Q: What surface does the binder cover on this target, a cupin type-2 domain-containing protein from Streptomyces? The binder is a nanobody, and these are the sequences.

Target: MGGQQATVRTAGARKPSAPAGRKIVIPPGGCTGWHYHRVRLDAVVLAGTLTRVLHDGTIAVHRAGTAFVEPAGIRHLHLGHNLGSEPVVLHVTPALPPGTPFSIPAPAPHGVTPAVCREHAGEPVPPG

Starting nanobody: EVQVVESGGGLVQPGGSLRLSCAASGFASSSWVTAIGWYRQAPGNQHERVAIILKSGLLMYPDSVKGRFTISRDNAKNTGYLQMNSLKSEDTAVYYCATLILSPGEPAKNYWGQGTQVTVSS

This is the structural model for those sequences.
């Protein structure tokens, strides 16, 4: 077994209560760009109100204190948009293995105009 | 109280055009209108989403109307529009406008109009 990696659990050794995750900040007027994830992600909105546009055109609005799930796979292409005046702060789990991209960018679906928001392709963006 | 009123429906021949309007009122700021959407329902069917416009200008259409329908909004008038071109008999339905309003301190809420009939028949 790898000595240095033995003190850090592999991606397949997840615990039910693992606290590890990633914080994402979307400033007012910002967005995530169209993307998908390779694994299911669980998200909690810590601040602000997130507007999500799903692959089928569904608009989902999530206020602070609520949670949602993002299914895995390119068939679940989506966009997160901050249409409010406050930063959106998300905590997203689980932590991903080293070298695994959190979000995989993708073009907007056919028939969808590019968002007029500032894109943040998979990286947190500080409030402006 | 928030009100949503559709207009512009009617009878038209195949290949024709109609423009639907969706007027929203009863809220303090146009900036609260997060999205305007058009949906349609033929008898015996579920609602089908046919166009969405966000206040950012992002547009979305399903394949069934892509290239034929164009949604737009005039924020100064709190009005959304659906331009429907190259109409087909399959487009016959009641068309509903929904406005998604995010008021301060309240859950986001969709407000639906009463619907306007569009009939495409020769």
């Amino acid at each position: 077994m790898g000595g240095q990696q033995a003190t850090v659990r592999t991606a397949g050794a997840r615990k039910p209560s693992a606290p590890a995750g990633r914080k994402i900040v979307i400033p007012p007027g910002g967005c995530t760009g169209w993307h998908y994830h390779r694994v299911r992600l669980d998200a909690v909105v810590l601040a602000g109100t997130l507007t999500r546009v799903l692959h089928d055109g569904t608009i989902a609005v999530h206020r602070a204190g609520t949670a949602f799930v993002e299914p895995a796979g390119i068939r679940h292409l989506h966009l997160g948009h901050n249409l409010g005046s406050e930063p959106v702060v998300l905590h997203v789990t689980p932590a991903l293995p080293p070298g695994t991209p959190f979000s995989i960018p993708a073009p907007a679906p056919h028939g969808v105009t590019p968002a007029v928001c500032r894109e943040h392709a998979g990286e947190p963006v500080p409030p402006g | 109280e928030v009100q949503v009123v559709e207009s512009g429906g009617g009878l038209v021949q195949p290949g024709g055009s109609l423009r639907l309007s969706c007027a929203a009122s009863g809220f303090a700021s146009s900036s609260w209108v997060t999205a305007i959407g058009w949906y349609r329902q033929a008898p015996g069917n579920q609602h089908e989403r046919v166009a969405i416009i966000l206040k950012s200008g992002l547009l979305m259409y399903p394949d069934s109307v892509k290239g034929r329908f164009t949604i737009s909004r005039d924020n100064a008038k709190n009005t959304g529009y659906l331009q429907m071109n190259s109409l087909k008999s399959e487009d016959t339905a009641v068309y509903y406008c929904a406005t998604l309003i995010l008021s301060p301190g309240e859950p986001a809420k969709n407000y639906w109009g009463q619907g306007t009939q569009v009939t495409v028949s020769s």

A: It covers a largely hydrophobic stretch of strand, including target Gly57, Ile59 and Val61, with Arg63 at one end, and a target loop running from His110 to Thr113. The nanobody's CDR2 reaches both, while CDR3 meets the strand. Numbering is sequential along each chain and follows no antibody scheme. Every structure and outcome here is computed, and none comes from measurement.

Q: The first step is Leu100Phe. Does this variant bind less or more avidly than the starting design, our incumbent?

A: Less avidly, by prediction. Leu100 in CDR3 rests against target Ile59, and with phenylalanine the binder cannot be placed reliably. Both side chains are hydrophobic, so shape may be the difficulty.

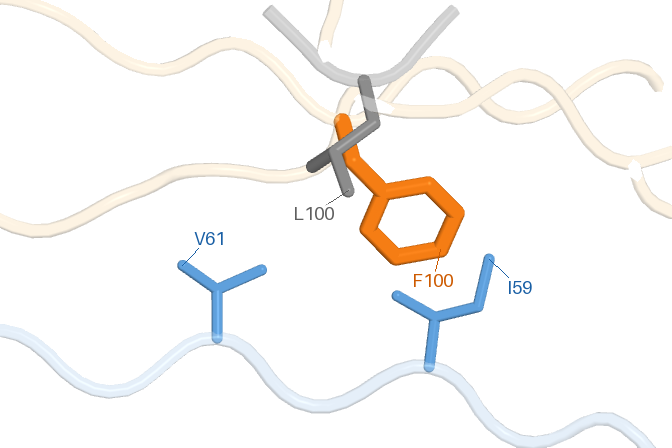
Leu100Phe beside target Ile59 and Val61, with the old side chain gray, the new one orange and target residues blue. Dashes in these pictures mark polar contacts in a single prediction; the text counts only contacts that most of the models share.

Q: Does Tyr61Asp/Leu100Val improve binding over the incumbent?

A: No, predicted binding declines. Binder Tyr61 in CDR2 only grazes target His110 and Gly111, while Leu100 meets target Ile59. The variant has no trustworthy modelled arrangement. Valine may be too short, or aspartate's charge unwelcome, but the two effects cannot be separated.

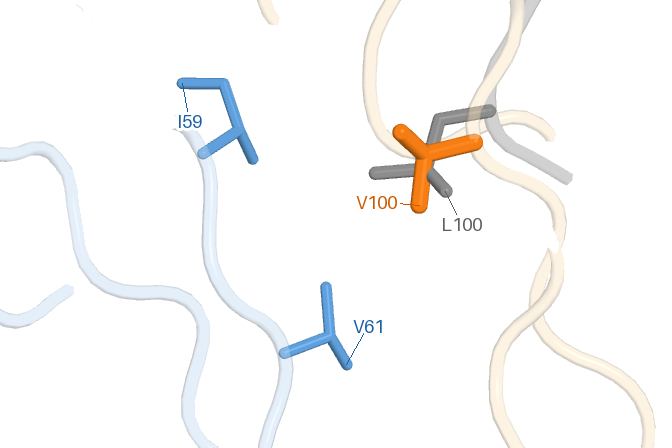
Leu100Val with target Ile59 and Val61.

Q: Might Leu54Arg/Glu106Asp be expected to bind more poorly?

A: Yes, poorer binding is expected. Leu54 in CDR2 lies against target Ile59, and the backbone of Glu106 in CDR3 hydrogen-bonds to target Arg63. The variant's placement is uncertain. A charge beside isoleucine seems the likelier problem, since aspartate could still offer the backbone bond, but neither change is tried alone.

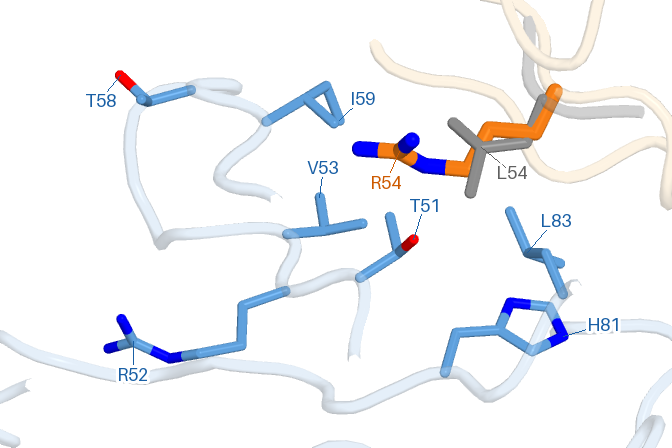
Leu54Arg laid onto the earlier design's pose, near target Thr51, Val53, Ile59, His81 and Leu83.

Q: Would Thr34Leu/Leu102Tyr make binding weaker or stronger?

A: Stronger, the predictions suggest, and this becomes the incumbent. In CDR1, Thr34 only brushes target Thr51 and Leu83, whereas leucine settles against target Val61 and Leu83. In CDR3, Leu102 touches target Arg63, whereas tyrosine lies against target Thr49 and hydrogen-bonds to it.

Binder Trp32 also gains contact with target Gly84, and binder Leu58 with target His81, while the backbones of binder Ser103 and Glu106 lose their bonds to target Arg63. Better hydrophobic coverage and the new bond plausibly outweigh those losses, though the credit belongs to the pair.

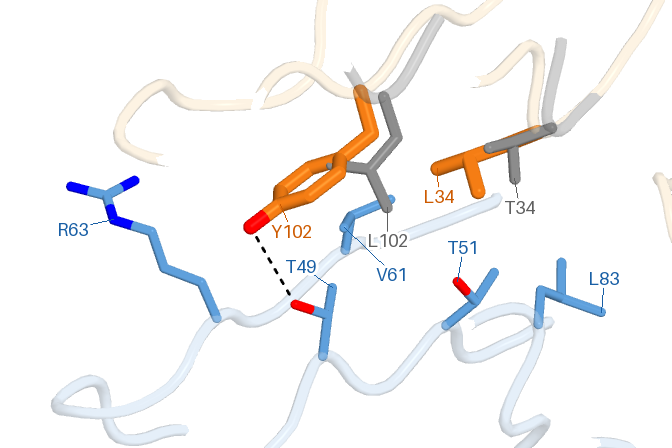
Thr34Leu/Leu102Tyr with target Thr49, Thr51, Val61, Arg63 and Leu83.

Q: How does Leu59Ala rate: helps, hurts or neutral?

A: It helps predicted binding and is carried forward. With either residue, this CDR2 position touches target Thr113 and hydrogen-bonds to it through the binder's backbone, so leucine's bulk appears unnecessary. Elsewhere, binder Arg49 loses its bond to the backbone of target Asp56. The contacts do not clearly explain the gain.

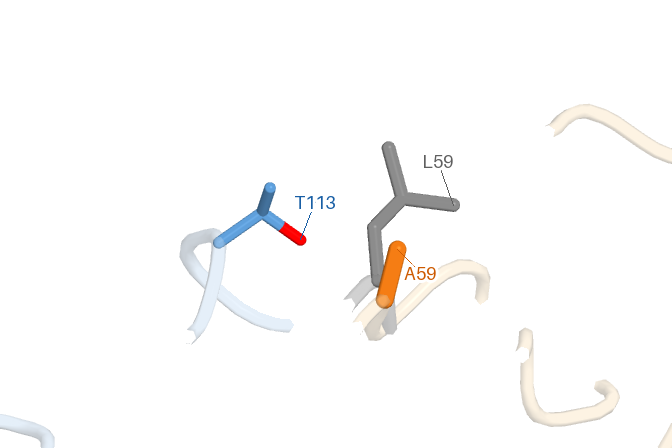
Leu59Ala beside target Thr113.

Q: Does Ala59Arg bind less or more avidly than this new incumbent?

A: Less avidly, as modelled, so alanine stays. Arginine still touches target Thr113 and keeps the bond between the two backbones, but the binder backbone's other bond to that threonine disappears. A long side chain may disturb the local geometry.

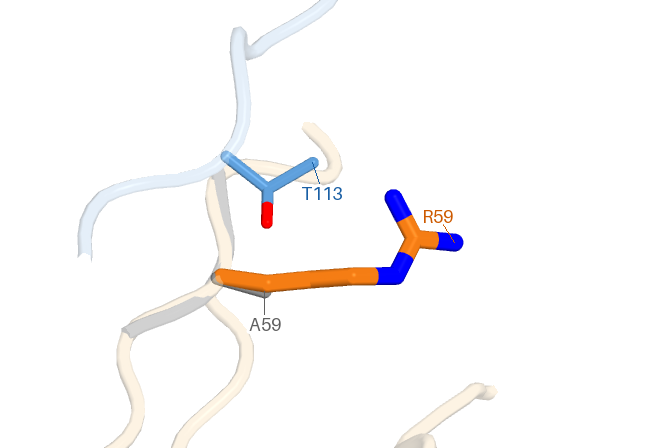
Ala59Arg beside target Thr113.

Q: Does binding improve with Lys55Asp?

A: No, computed binding declines sharply. Lys55 in CDR2 leans on target Leu83 and hydrogen-bonds to its backbone. The aspartate variant yields no dependable complex. Aspartate lacks both lysine's long hydrocarbon stem and its hydrogen-bond donor, so it probably suits neither role.

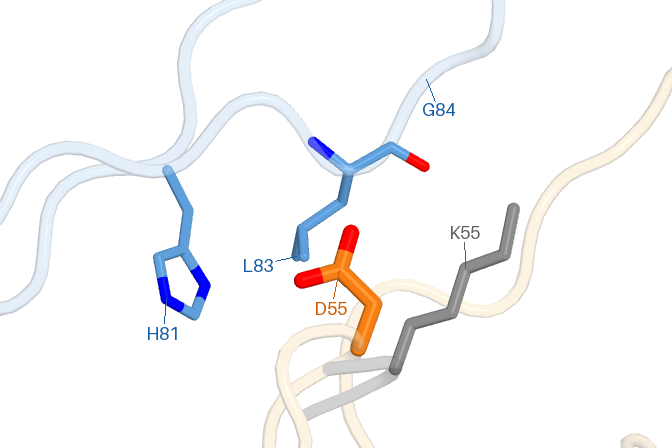
Lys55Asp laid onto the earlier design's pose, near target His81, Leu83 and Gly84.

Q: Should we expect Met60Phe to bind more poorly?

A: Yes, far poorer binding is expected. Met60 in CDR2 bridges the strand and the loop, touching target Val53, Gly57, Ile59 and Val112. Phenylalanine keeps most of these but trades target Ile59 for Trp34. Binder Lys66 also loses contact with target His110, although binder Arg49 regains its bond to target Asp56. A rigid ring presumably fits this junction less well than flexible methionine.

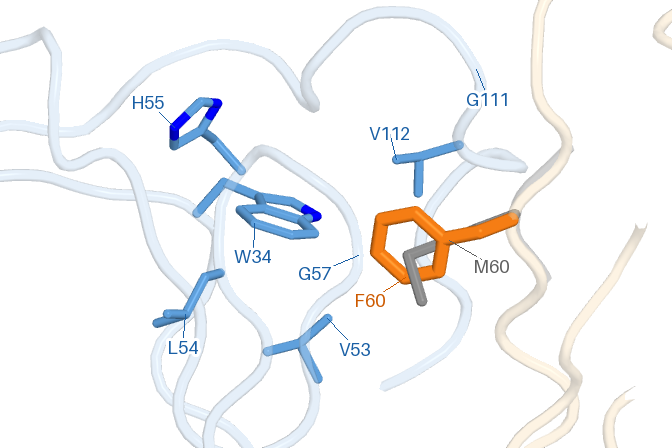
Met60Phe among target Trp34, Val53, Gly57 and Val112.

Q: Would Trp32Leu be a weaker or stronger binder than the incumbent?

A: Stronger, by prediction, so it takes over as incumbent. Trp32 in CDR1 rests on target Gly84, whereas leucine only skims target Leu83 and Gly84. Binder Lys55 also loses its hydrogen bond to the backbone of target Leu83. These reduced contacts do not account for the improvement.

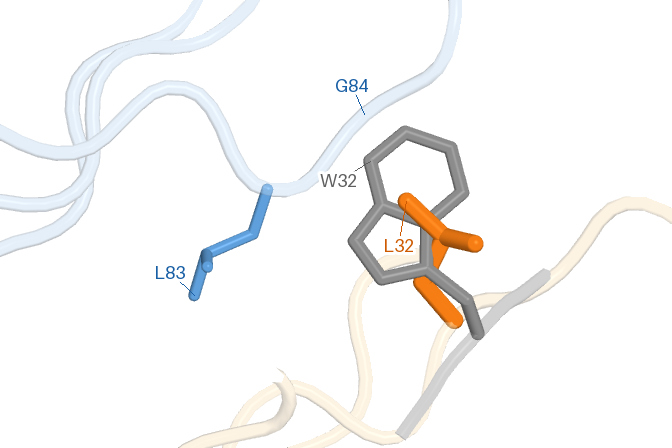
Trp32Leu with target Leu83 and Gly84.

Q: Does Ala59Thr help, hurt or make no difference?

A: It hurts modelled binding. Threonine preserves the backbone pairing with target Thr113, but a side-chain hydrogen bond replaces the other bond from the binder's backbone. That may be a poor exchange, or branching close to the backbone may be awkward here.

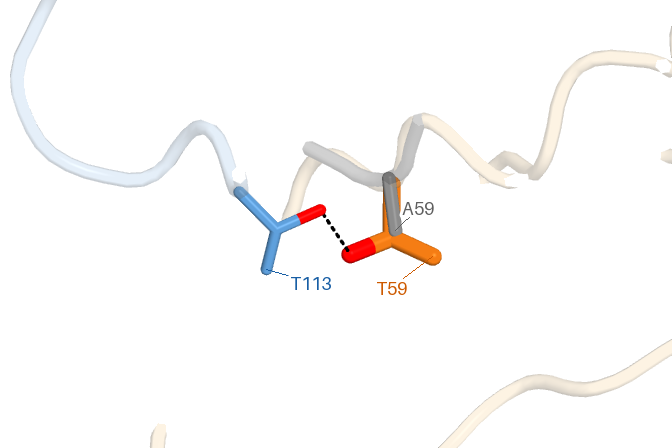
Ala59Thr beside target Thr113.

Q: With Leu34Asp, does the nanobody bind less or more avidly?

A: Far less avidly, according to the prediction. Binder Leu34 covers target Val61 and Leu83, and with aspartate no reliable binding geometry emerges. Burying a carboxylate against those side chains would cost it its water without supplying a polar partner, which probably explains the drop.

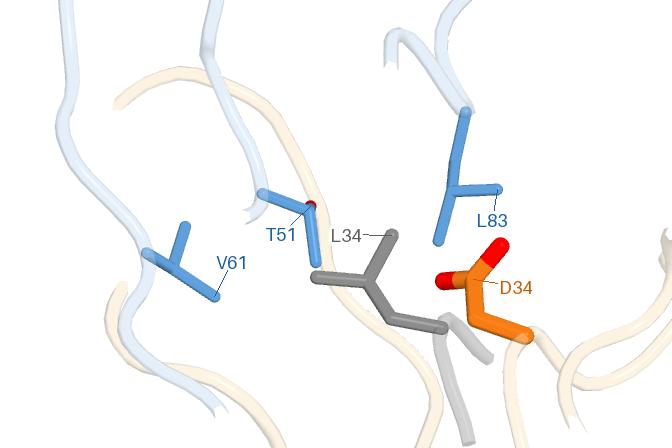
Leu34Asp with target Thr51, Val61 and Leu83.

Q: Compared with the incumbent, does Lys55Trp/Ala108Met improve binding?

A: No, predicted binding falls steeply. Binder Lys55 lies along target Leu83, and Ala108 in CDR3 sits against target Val61. Where the variant would sit is unclear. Both replacements add bulk and could crowd these contacts, but neither can be blamed individually.

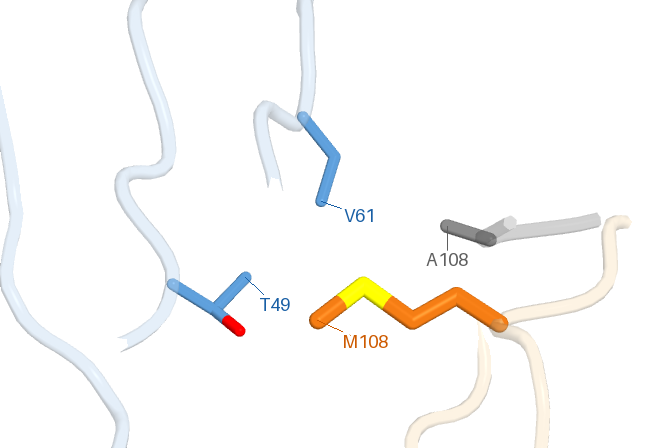
Ala108Met with target Thr49 and Val61.

Q: Might Leu58Gln bind more poorly?

A: Yes, much poorer binding is expected. Leu58 in CDR2 nestles among target Leu79, His81, Val112 and Ala115. The glutamine variant cannot be positioned with confidence. Its side chain is of similar size, but a polar amide is likely a poor match for this mostly nonpolar pocket.

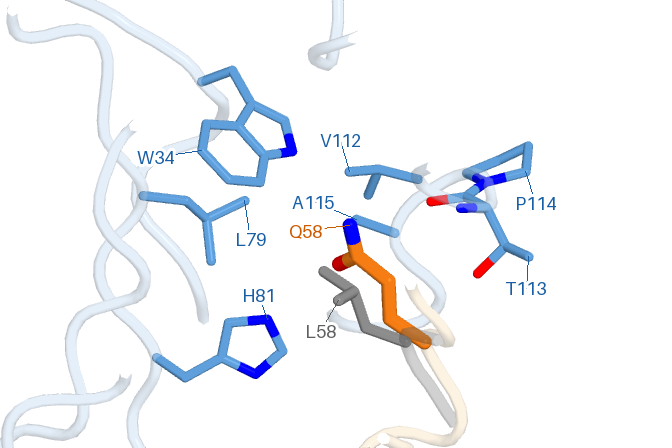
Leu58Gln laid onto the earlier design's pose, among target Trp34, Leu79, His81, Val112 and Ala115.

Q: Would Leu58Tyr give weaker or stronger binding?

A: Far weaker, as computed. Tyrosine keeps leucine's partners, also reaches target Trp34, Thr113 and Pro114, and hydrogen-bonds to Trp34 and the Thr113 backbone. However, binder Leu54 loses contact with target Ile59, and binder Ser56 loses its hydrogen bond to target His81. The larger ring may push the neighbouring part of CDR2 out of place, so extra contacts at one residue need not mean a better interface.

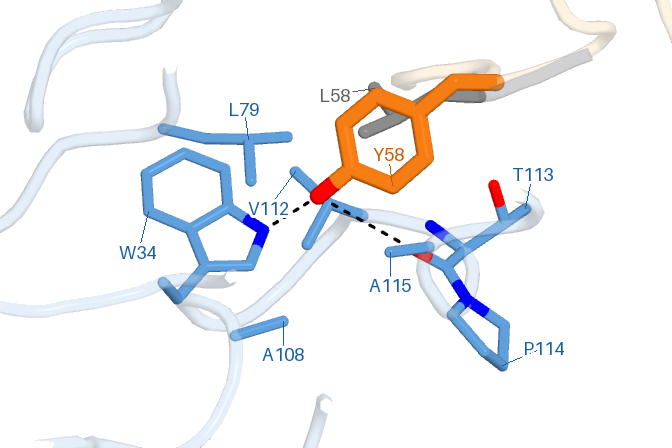
Leu58Tyr among target Trp34, Leu79, Val112, Thr113, Pro114 and Ala115.

Q: How would you rate Ala59Leu: helpful, harmful or neutral?

A: Harmful to predicted binding, so the incumbent stands. Restoring leucine keeps the backbone bonds to target Thr113 and adds a close contact with it. Binder Arg49 regains its bond to target Asp56, and binder Leu100 its contact with target Ile59. Meanwhile, binder Ile52 parts from target Ile59, and binder Lys66 from target Gly111. These trades offer no clear cause, but the outcome agrees with the earlier steps at this position.

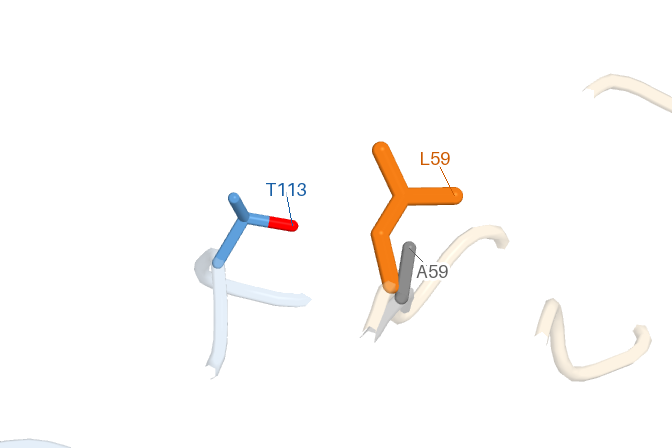
Ala59Leu beside target Thr113.

Q: Which design comes out best overall?

A: The one carrying Trp32Leu/Thr34Leu/Leu59Ala/Leu102Tyr. It is predicted to bind far better than the start, and its interface is modelled with confidence.

Its sequence: EVQVVESGGGLVQPGGSLRLSCAASGFASSSLVLAIGWYRQAPGNQHERVAIILKSGLAMYPDSVKGRFTISRDNAKNTGYLQMNSLKSEDTAVYYCATLIYSPGEPAKNYWGQGTQVTVSS

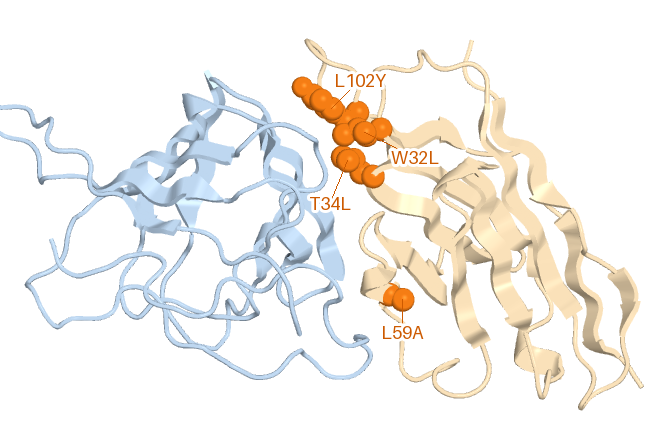
The whole final complex, with the target pale blue, the binder pale orange and the side chains that differ from the start as orange spheres.

Q: What does this target want from a binder?

A: The predictions favor closely fitted hydrophobic side chains, centred on CDR2. Binder Leu58 suits the pocket of target Leu79, His81, Val112 and Ala115, and flexible Met60 spans the strand and loop. Binder Ile52 and Leu54 cover target Ile59. Around target Val61 and Leu83, the favored binder residues are an aliphatic Leu34, a long Lys55 and possibly a small Ala108.

Hydrogen bonds surround this core. The backbones of binder Ala59 and Tyr61 pair with target Thr113 and Gly111, and alanine fares better at 59 than leucine, arginine or threonine. Binder Ser56 bonds to target His81, and framework Asp63 and Lys66 to target His110. Binder Tyr102 bonds to target Thr49, though its benefit is seen only together with Leu34. At binder position 32, leucine is preferred to tryptophan for reasons that remain unclear.

In the binder, the predictions argue most strongly against aspartate at 34 or 55, glutamine or tyrosine at 58, phenylalanine at 60, and the bulky Lys55Trp/Ala108Met pair. They also favor keeping Leu100. On this surface, fit appears to matter more than added bulk.